# Interface substitutions in a minibinder against a LysR-type helix-turn-helix domain

A helical surface that mixes hydrocarbon side chains with charged and polar ones poses a problem of balance: a binder must shield the former from water without stranding the latter. The target here, an HTH lysR-type domain-containing protein from Pseudomonadota, offers such a surface to an 87-residue minibinder. No binding was measured, and all structures and effects described come from computational prediction.

Target sequence: MRRTFNELYAFTVVARHRSFTSAAAHLGMSQSALSQTVKNLEENLGVRLLTRSTRSVSPTEAGERLLSRLGPQFDEMEDALEALNSDR

Starting design: MSEEDEARREALRRELRRLVRRLLRKLKRHFDAEFVEEVEREIREALASAGDDIDKLERARALLRRLLDIIDRLEALLDEDEDEDED

Predicted starting complex, target first:
């Protein structure tokens, strides 16, 4: 069973922004809640998806692969939902 | 106007109800309840706005089919090949 699409989406936003602060603003979440969401995802998958240094956030090799596969699908979903509501 | 247009409209609404039901069922398996309720609200508003406009109803159908396809692709990308063809 998969209940992780929300968490996967959050990860893709962090990975693209390379910043928890910027991604949290985009998602309308607190920075601490977003950080915990990504940690939960990594635990469920058993793999690190982000590296965090004192100065930067970036995807790991596994994170880049996951972003490459999932990012376009979430983009298409957002586009379809926006198009659905743009006919007034 | 014509009875053919009314029949087409009725068939389209029936298909739209089926697509919405299937989409919401898939979303409930993978997303939290708040996200699913938001999408359901957006779909209901879009269908209400379309009214009897066949072109808008057909556009809604295409978009719902696209959403279902996207979720199927996400499922496939995250699915392991375990239990496939197991008898």
């Amino acid at each position: 069973m998969r209940r992780t699409f929300n968490e996967l989406y959050a990860f893709t936003v962090v990975a693209r922004h390379r910043s928890f602060t910027s991604a949290a603003a985009h998602l309308g979440m607190s920075q601490s809640a977003l950080s915990q969401t990504v940690k939960n995802l990594e635990e469920n998958l058993g793999v690190r998806l982000l590296t965090r240094s004192t100065r930067s956030v970036s995807p790991t090799e596994a994170g880049e692969r996951l972003l490459s596969r999932l990012g376009p699908q979430f983009d298409e979903m957002e586009d379809a939902l926006e198009a659905l509501n743009s006919d007034r | 106007m014509s009875e053919e247009d009314e029949a087409r409209r009725e068939a389209l609404r029936r298909e739209l109800r089926r697509l919405v039901r299937r989409l919401l069922r898939k979303l409930k398996r993978h997303f939290d309840a708040e996200f699913v309720e938001e999408v359901e609200r957006e779909i209901r508003e879009a269908l209400a706005s379309a009214g009897d406009d066949i072109d808008k109803l057909e556009r809604a159908r295409a978009l719902l089919r696209r959403l279902l396809d996207i979720i199927d692709r996400l499922e496939a990308l995250l699915d392991e090949d375990e239990d496939e063809d197991e008898d």

In the starting model, binder H30, F31 and D32, where helix 1 runs into a loop, meet target F5 and N6. Binder helix 2 lies against target L81, L84 and N85, while helix 3 runs along the target helix spanning R69 to L84. Substitutions always refer to the binder. Each candidate is made from, and compared with, the best design so far, called the template.

## The central helical contact

Under A46K+I70E, predicted binding to the target is much worse. Binder K46, in helix 2, keeps the contact with target L84 and adds a hydrogen bond to the backbone of target A83. In helix 3, binder I70 rests on target Q73, E76 and M77; its replacement loses Q73 and brings a negative charge close to E76. Repulsion is a plausible cause, although the substitutions are not separated.

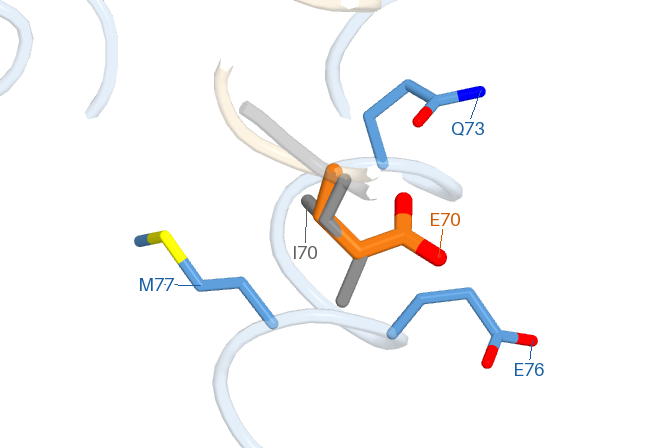
Binder I70E beside target Q73, E76 and M77, with the old side chain in gray, the new one in orange and target residues in blue. Only one of the repeated predictions is pictured each time, with dashes for its possible hydrogen bonds; a bond that most other predictions lack is treated as absent in the text.

The E42D+L63D+L77Y variant is predicted to lose affinity. Binder D42 still touches target N85. Binder D63 hydrogen-bonds to the backbone of target L84, but gives up the leucine's contact with A80 and places a carboxylate on a nonpolar patch. Binder Y77 leaves target R69 and L70 for Q73. Either loss of hydrophobic contact could contribute.

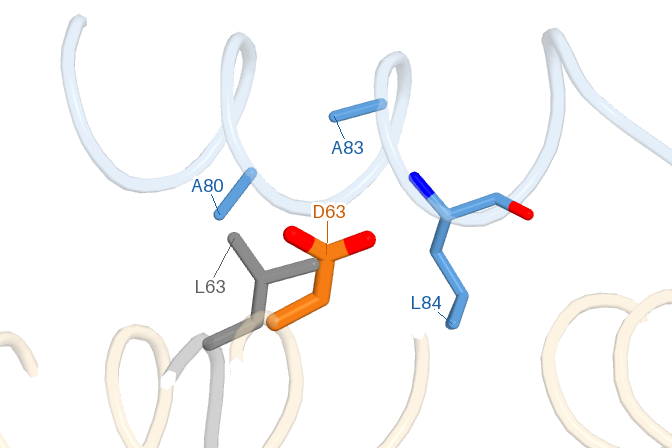
Binder L63D with target A80, A83 and L84.

For L74F+L77S, the prediction is probably much looser binding than the template's. In the template, these two helix 3 leucines cover target F5, Q73 and F74, and target R69 and L70, respectively. The candidate cannot be placed reliably on the target, so crowding by phenylalanine and lost packing from serine remain conjectures.

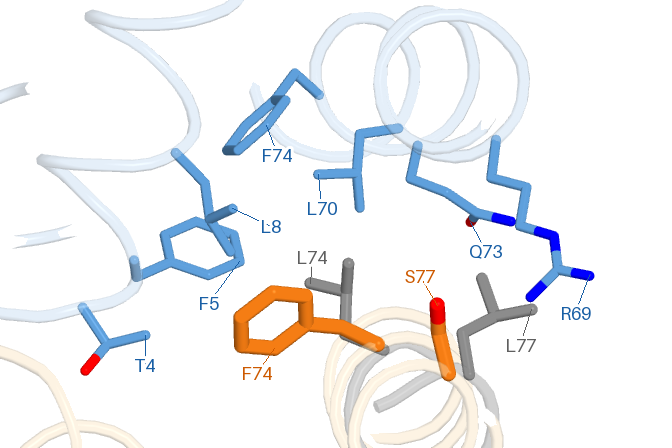
Binder L74F and L77S with target residues including F5, R69, L70, Q73 and F74.

With I70V in place, predicted binding stays about level. Binder V70, one carbon smaller than isoleucine, retains target Q73 and E76 but no longer reaches M77. That contact appears dispensable when the side chain stays nonpolar. The starting design remains the template.

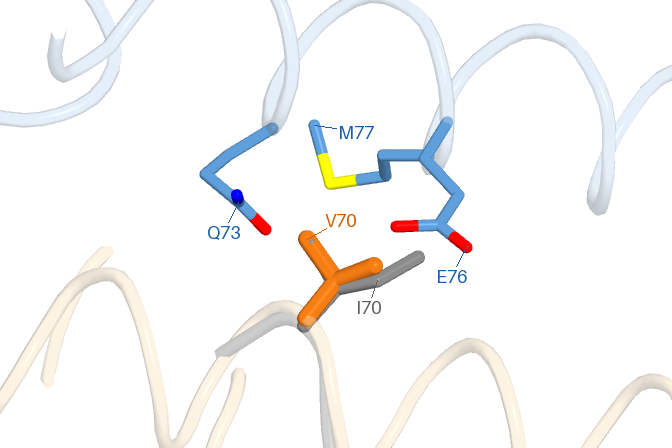
Binder I70V with target Q73, E76 and M77.

## The target's N terminus and the interface rim

The effect of E75F on predicted binding is strongly negative. Binder E75, in helix 3, only grazes target F5, whereas phenylalanine settles against it. Elsewhere, binder D32 gains contact with target N6 and binder L63 loses target A80. These small changes do not explain so large a drop, and an added aromatic contact is evidently no guarantee of improvement.

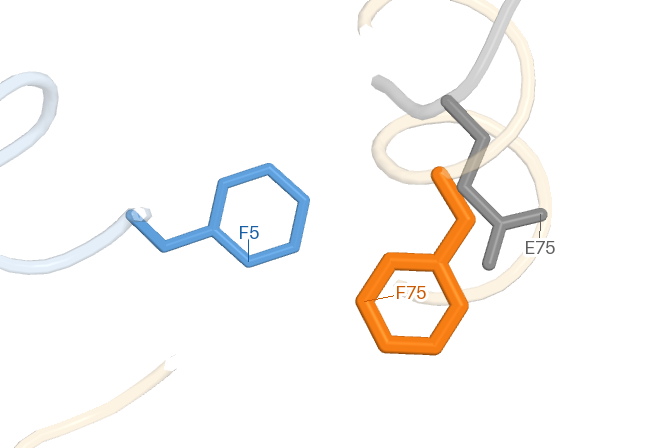
Binder E75F with target F5.

In the presence of F35L+L74Y+L78R, modelled binding appears greatly diminished. In the template, binder F35 in helix 2 brushes target N6 and M77, while binder L74 and L78 share target F5, with L78 also reaching target L8. No dependable complex emerges for the candidate. A bulky phenol and a charged guanidinium may both suit this nonpolar cluster poorly, but none of the three substitutions is isolated.

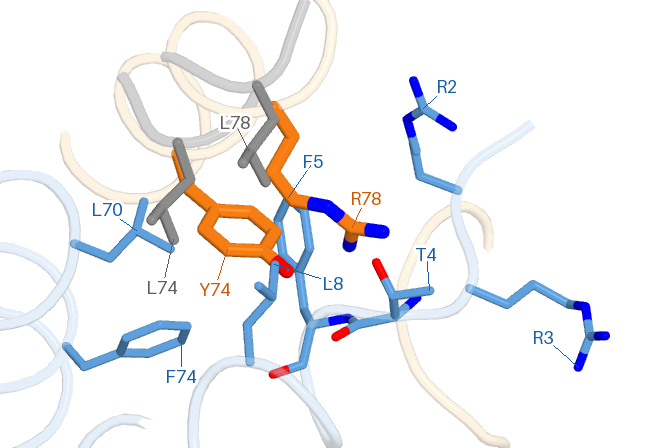
Binder L74Y and L78R, laid onto the earlier design's pose, near target F5, L8, L70 and F74.

Under K56R, predicted binding is essentially unaffected. Binder K56, in helix 3, hardly reaches target R88. Arginine hydrogen-bonds to the backbone of target D87, and binder E45 gains a salt bridge with target R88. Such links at the target's terminus probably compete with water and yield little, and the substitution is not retained.

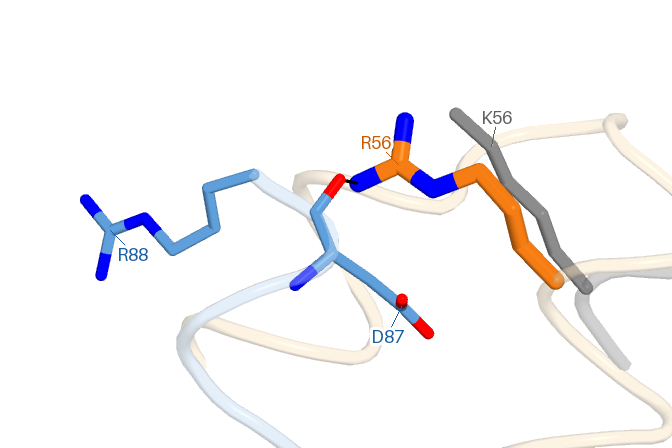
Binder K56R with target D87 and R88.

The F31V+E75Y variant is expected to lose much of its affinity. In the binder loop, F31 bridges target F5 and M77, but valine reaches only F5. Binder Y75, like the glutamate, scarcely meets target F5. The binder shifts, losing the backbone hydrogen bond between its D32 and target N6 and the contact between its V39 and target L81. The smaller loop residue may be responsible, although an aromatic ring at position 75 has already fared badly alone.

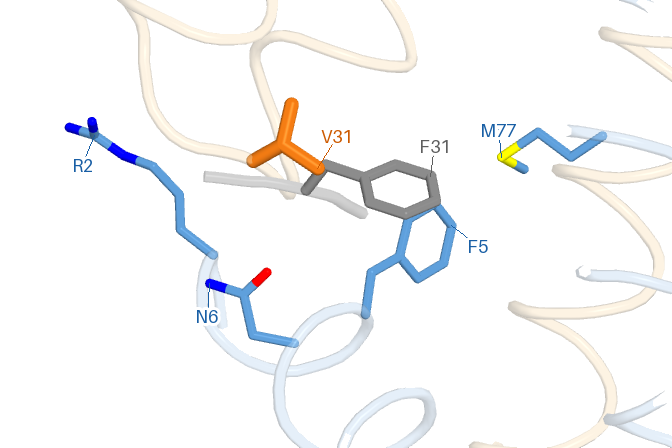
Binder F31V with target R2, F5, N6 and M77.

D32N is modelled as probably indistinguishable from the template. Binder N32 preserves the backbone hydrogen bond with target N6 and trades the second hydrogen bond for simple contact. The negative charge thus seems unnecessary here. The template keeps its aspartate.

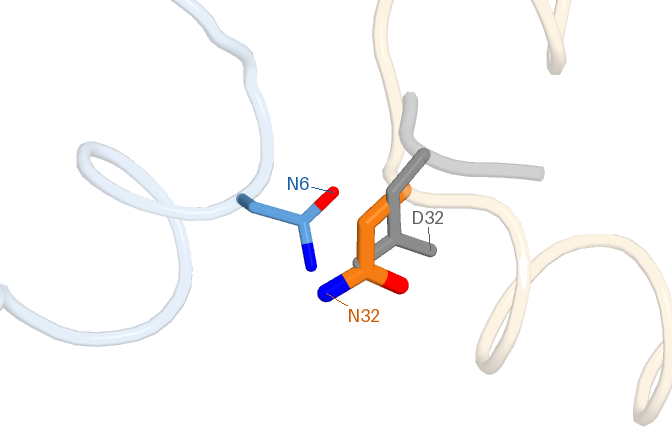
Binder D32N with target N6.

## Helix 2 and the C-terminal part of helix 3

With L77V in place, predicted binding rises. Binder V77 touches the same target residues as leucine, R69 and L70, while binder F31 gains target F74 and binder D32 gains packing against target N6. The compact, β-branched side chain may let the binder seat more closely, though its own contacts do not show why. This candidate becomes the template.

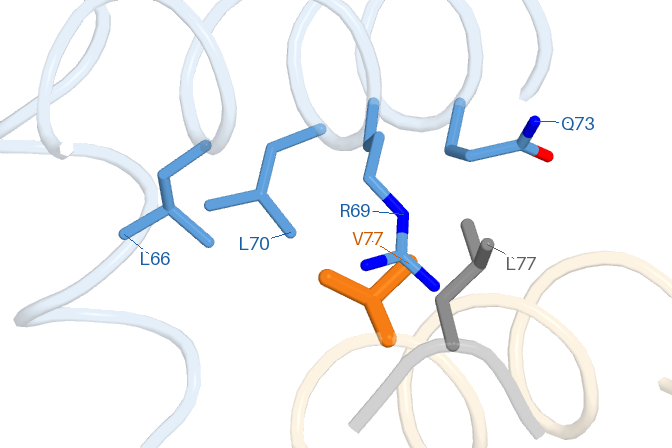
Binder L77V with target L66, R69, L70 and Q73.

The computed effect of E42L+E80L on binding is positive. In helix 2, binder E42 touches only target N85, whereas leucine also covers target L81 and L84, extending the hydrophobic contact between the helices. Binder position 80 stays marginal, moving from a faint contact with target M1 to one with R69. The contacts point to position 42, without isolating it, and both substitutions are carried forward.

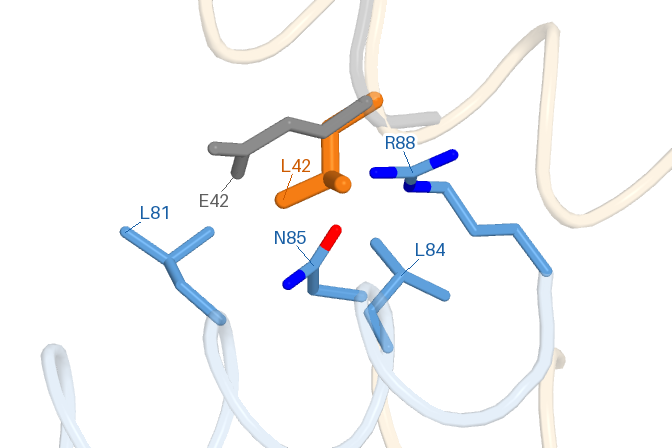
Binder E42L with target L81, L84, N85 and R88.

In the presence of L74H+L80Y, predicted binding appears sharply diminished. The model finds no convincing arrangement for the pair of proteins, so new contacts cannot be read. Binder L80 is peripheral, whereas binder L74 sits against target F5, Q73 and F74, making the polar imidazole the likelier cause. All three ring side chains tried at position 74 accompany the same outcome, though always with other substitutions.

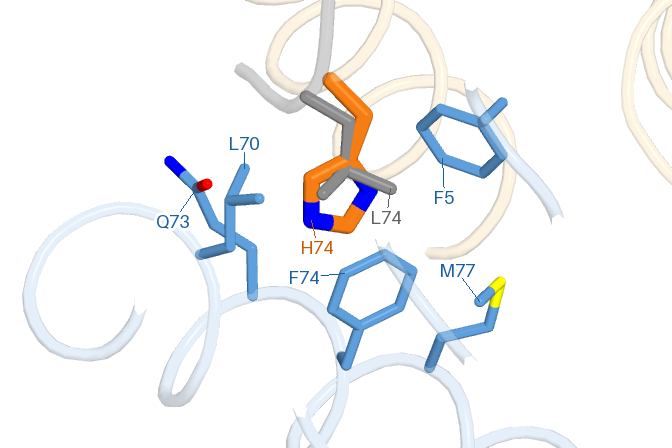
Binder L74H with target F5, L70, Q73, F74 and M77.

Under L42A+E75N, binding is predicted to be worse. Binder A42 loses target L81 and only skims L84 and N85, and the salt bridge from binder E45 to target R88 disappears. Binder N75 remains as distant from target F5 as the glutamate. The result fits a need for nonpolar bulk at position 42, but the asparagine may share the cost.

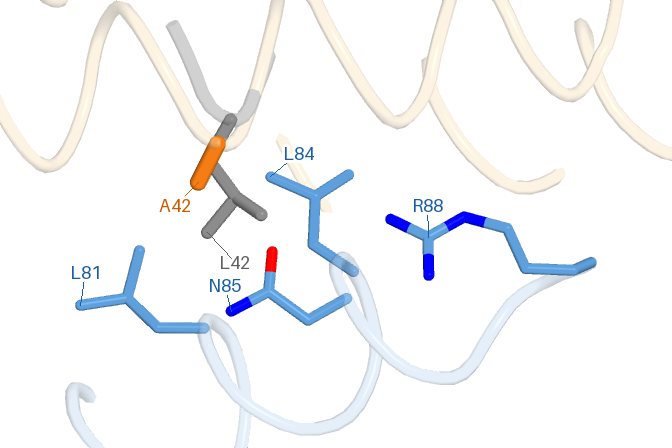
Binder L42A with target L81, L84, N85 and R88.

## The target's L45–L70 patch and the binder loop

The V77I+D81L+E82L variant is predicted to gain affinity. Binder I77 keeps target R69 and L70. Binder D81 hardly meets target L66, but leucine there lies against both target L45 and L66, plausibly extending the hydrophobic interface. Binder L82 grazes target L45, where glutamate had no stable contact, and binder L78 loses target L8. Individual contributions are unresolved, and all three substitutions enter the template.

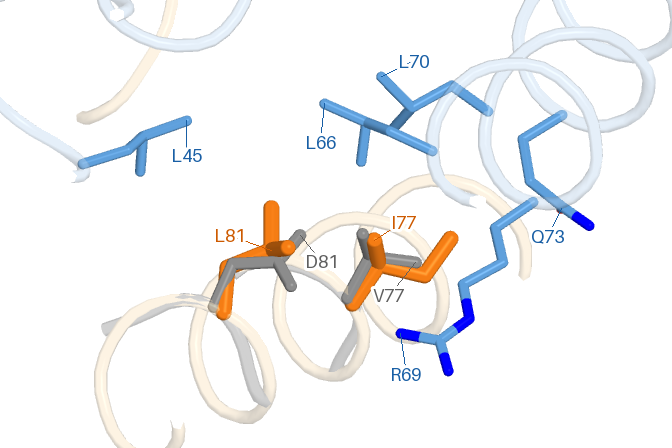
Binder V77I and D81L with target L45, L66, R69, L70 and Q73.

I77R is modelled as probably far looser than the template. Arginine gives up the isoleucine's packing on target R69 and L70, instead hydrogen-bonding to the R69 backbone and touching target Q73. Nearby, binder L74 gains target L70, and binder L78 exchanges target T4 for L8. Because this substitution stands alone, the cost belongs to position 77, where a hydrogen bond apparently cannot replace a snug aliphatic contact.

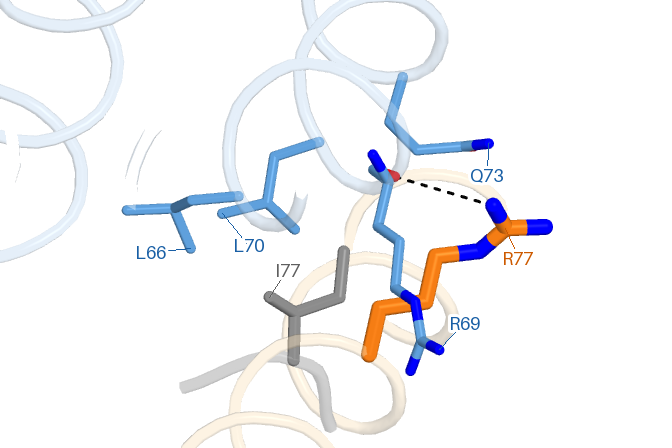
Binder I77R with target L66, R69, L70 and Q73.

With F31R+L81F in place, predicted binding falls. Binder R31 keeps target F5 and hydrogen-bonds to target N6, but abandons M77, and binder D32 loses all its interactions with N6. Binder F81 touches target L45 and L66 just as leucine does. The disturbed loop is the more visible explanation, although the larger ring at position 81 is not cleared.

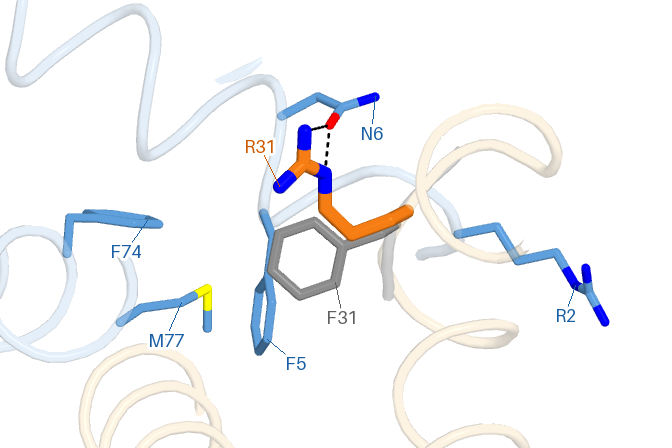
Binder F31R with target R2, F5, N6, F74 and M77.

The modelled effect of D32N+R73K+I77K on binding is negative. Binder N32 keeps its backbone hydrogen bond with target N6, as it did when tolerated alone. Binder K73 still touches target Q73 but loses the arginine's hydrogen bond to it and its salt bridge with target E76. Binder K77 reaches target L70 and Q73 and hydrogen-bonds to the R69 backbone. Both the lost polar links and the charge at position 77 may contribute.

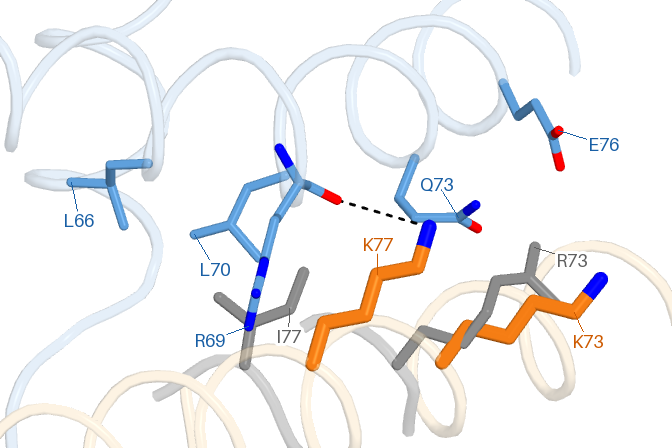
Binder I77K and R73K with target L66, R69, L70, Q73 and E76.

## What the predictions favor

The best design carries E42L+L77I+E80L+D81L+E82L. Its interface is modelled with confidence, and its predicted binding is much better than that of the starting design.

Final design: MSEEDEARREALRRELRRLVRRLLRKLKRHFDAEFVEEVERLIREALASAGDDIDKLERARALLRRLLDIIDRLEAILDLLLDEDED

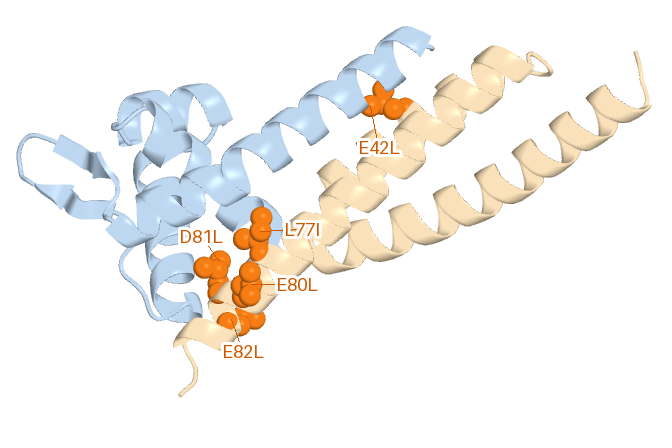
The final complex, with the target in pale blue, the binder in pale orange and side chains that differ from the start as orange spheres.

The predictions favor a continuous aliphatic face on binder helix 3: leucine at 63 against target A80, A83 and L84, isoleucine or valine at 70, leucines at 74 and 78 around target F5, valine or isoleucine at 77 against target R69 and L70, and leucine at 81 against target L45 and L66. On helix 2, leucine at 42 adds cover near target L84. In the loop, the favored arrangement has binder F31 spanning target F5 and M77, with aspartate or asparagine at 32 bonded to target N6. Binder R73, paired with target Q73 and E76, is worth keeping.

The clearest things to avoid, each shown by a single substitution, are arginine at binder position 77 and phenylalanine at 75. Combined substitutions also argue against acids at binder positions 63 and 70, rings at 74, charge at 78, and small or charged residues at 31. Overall, the predictions favor well-fitted nonpolar side chains over additional hydrogen bonds to the target backbone.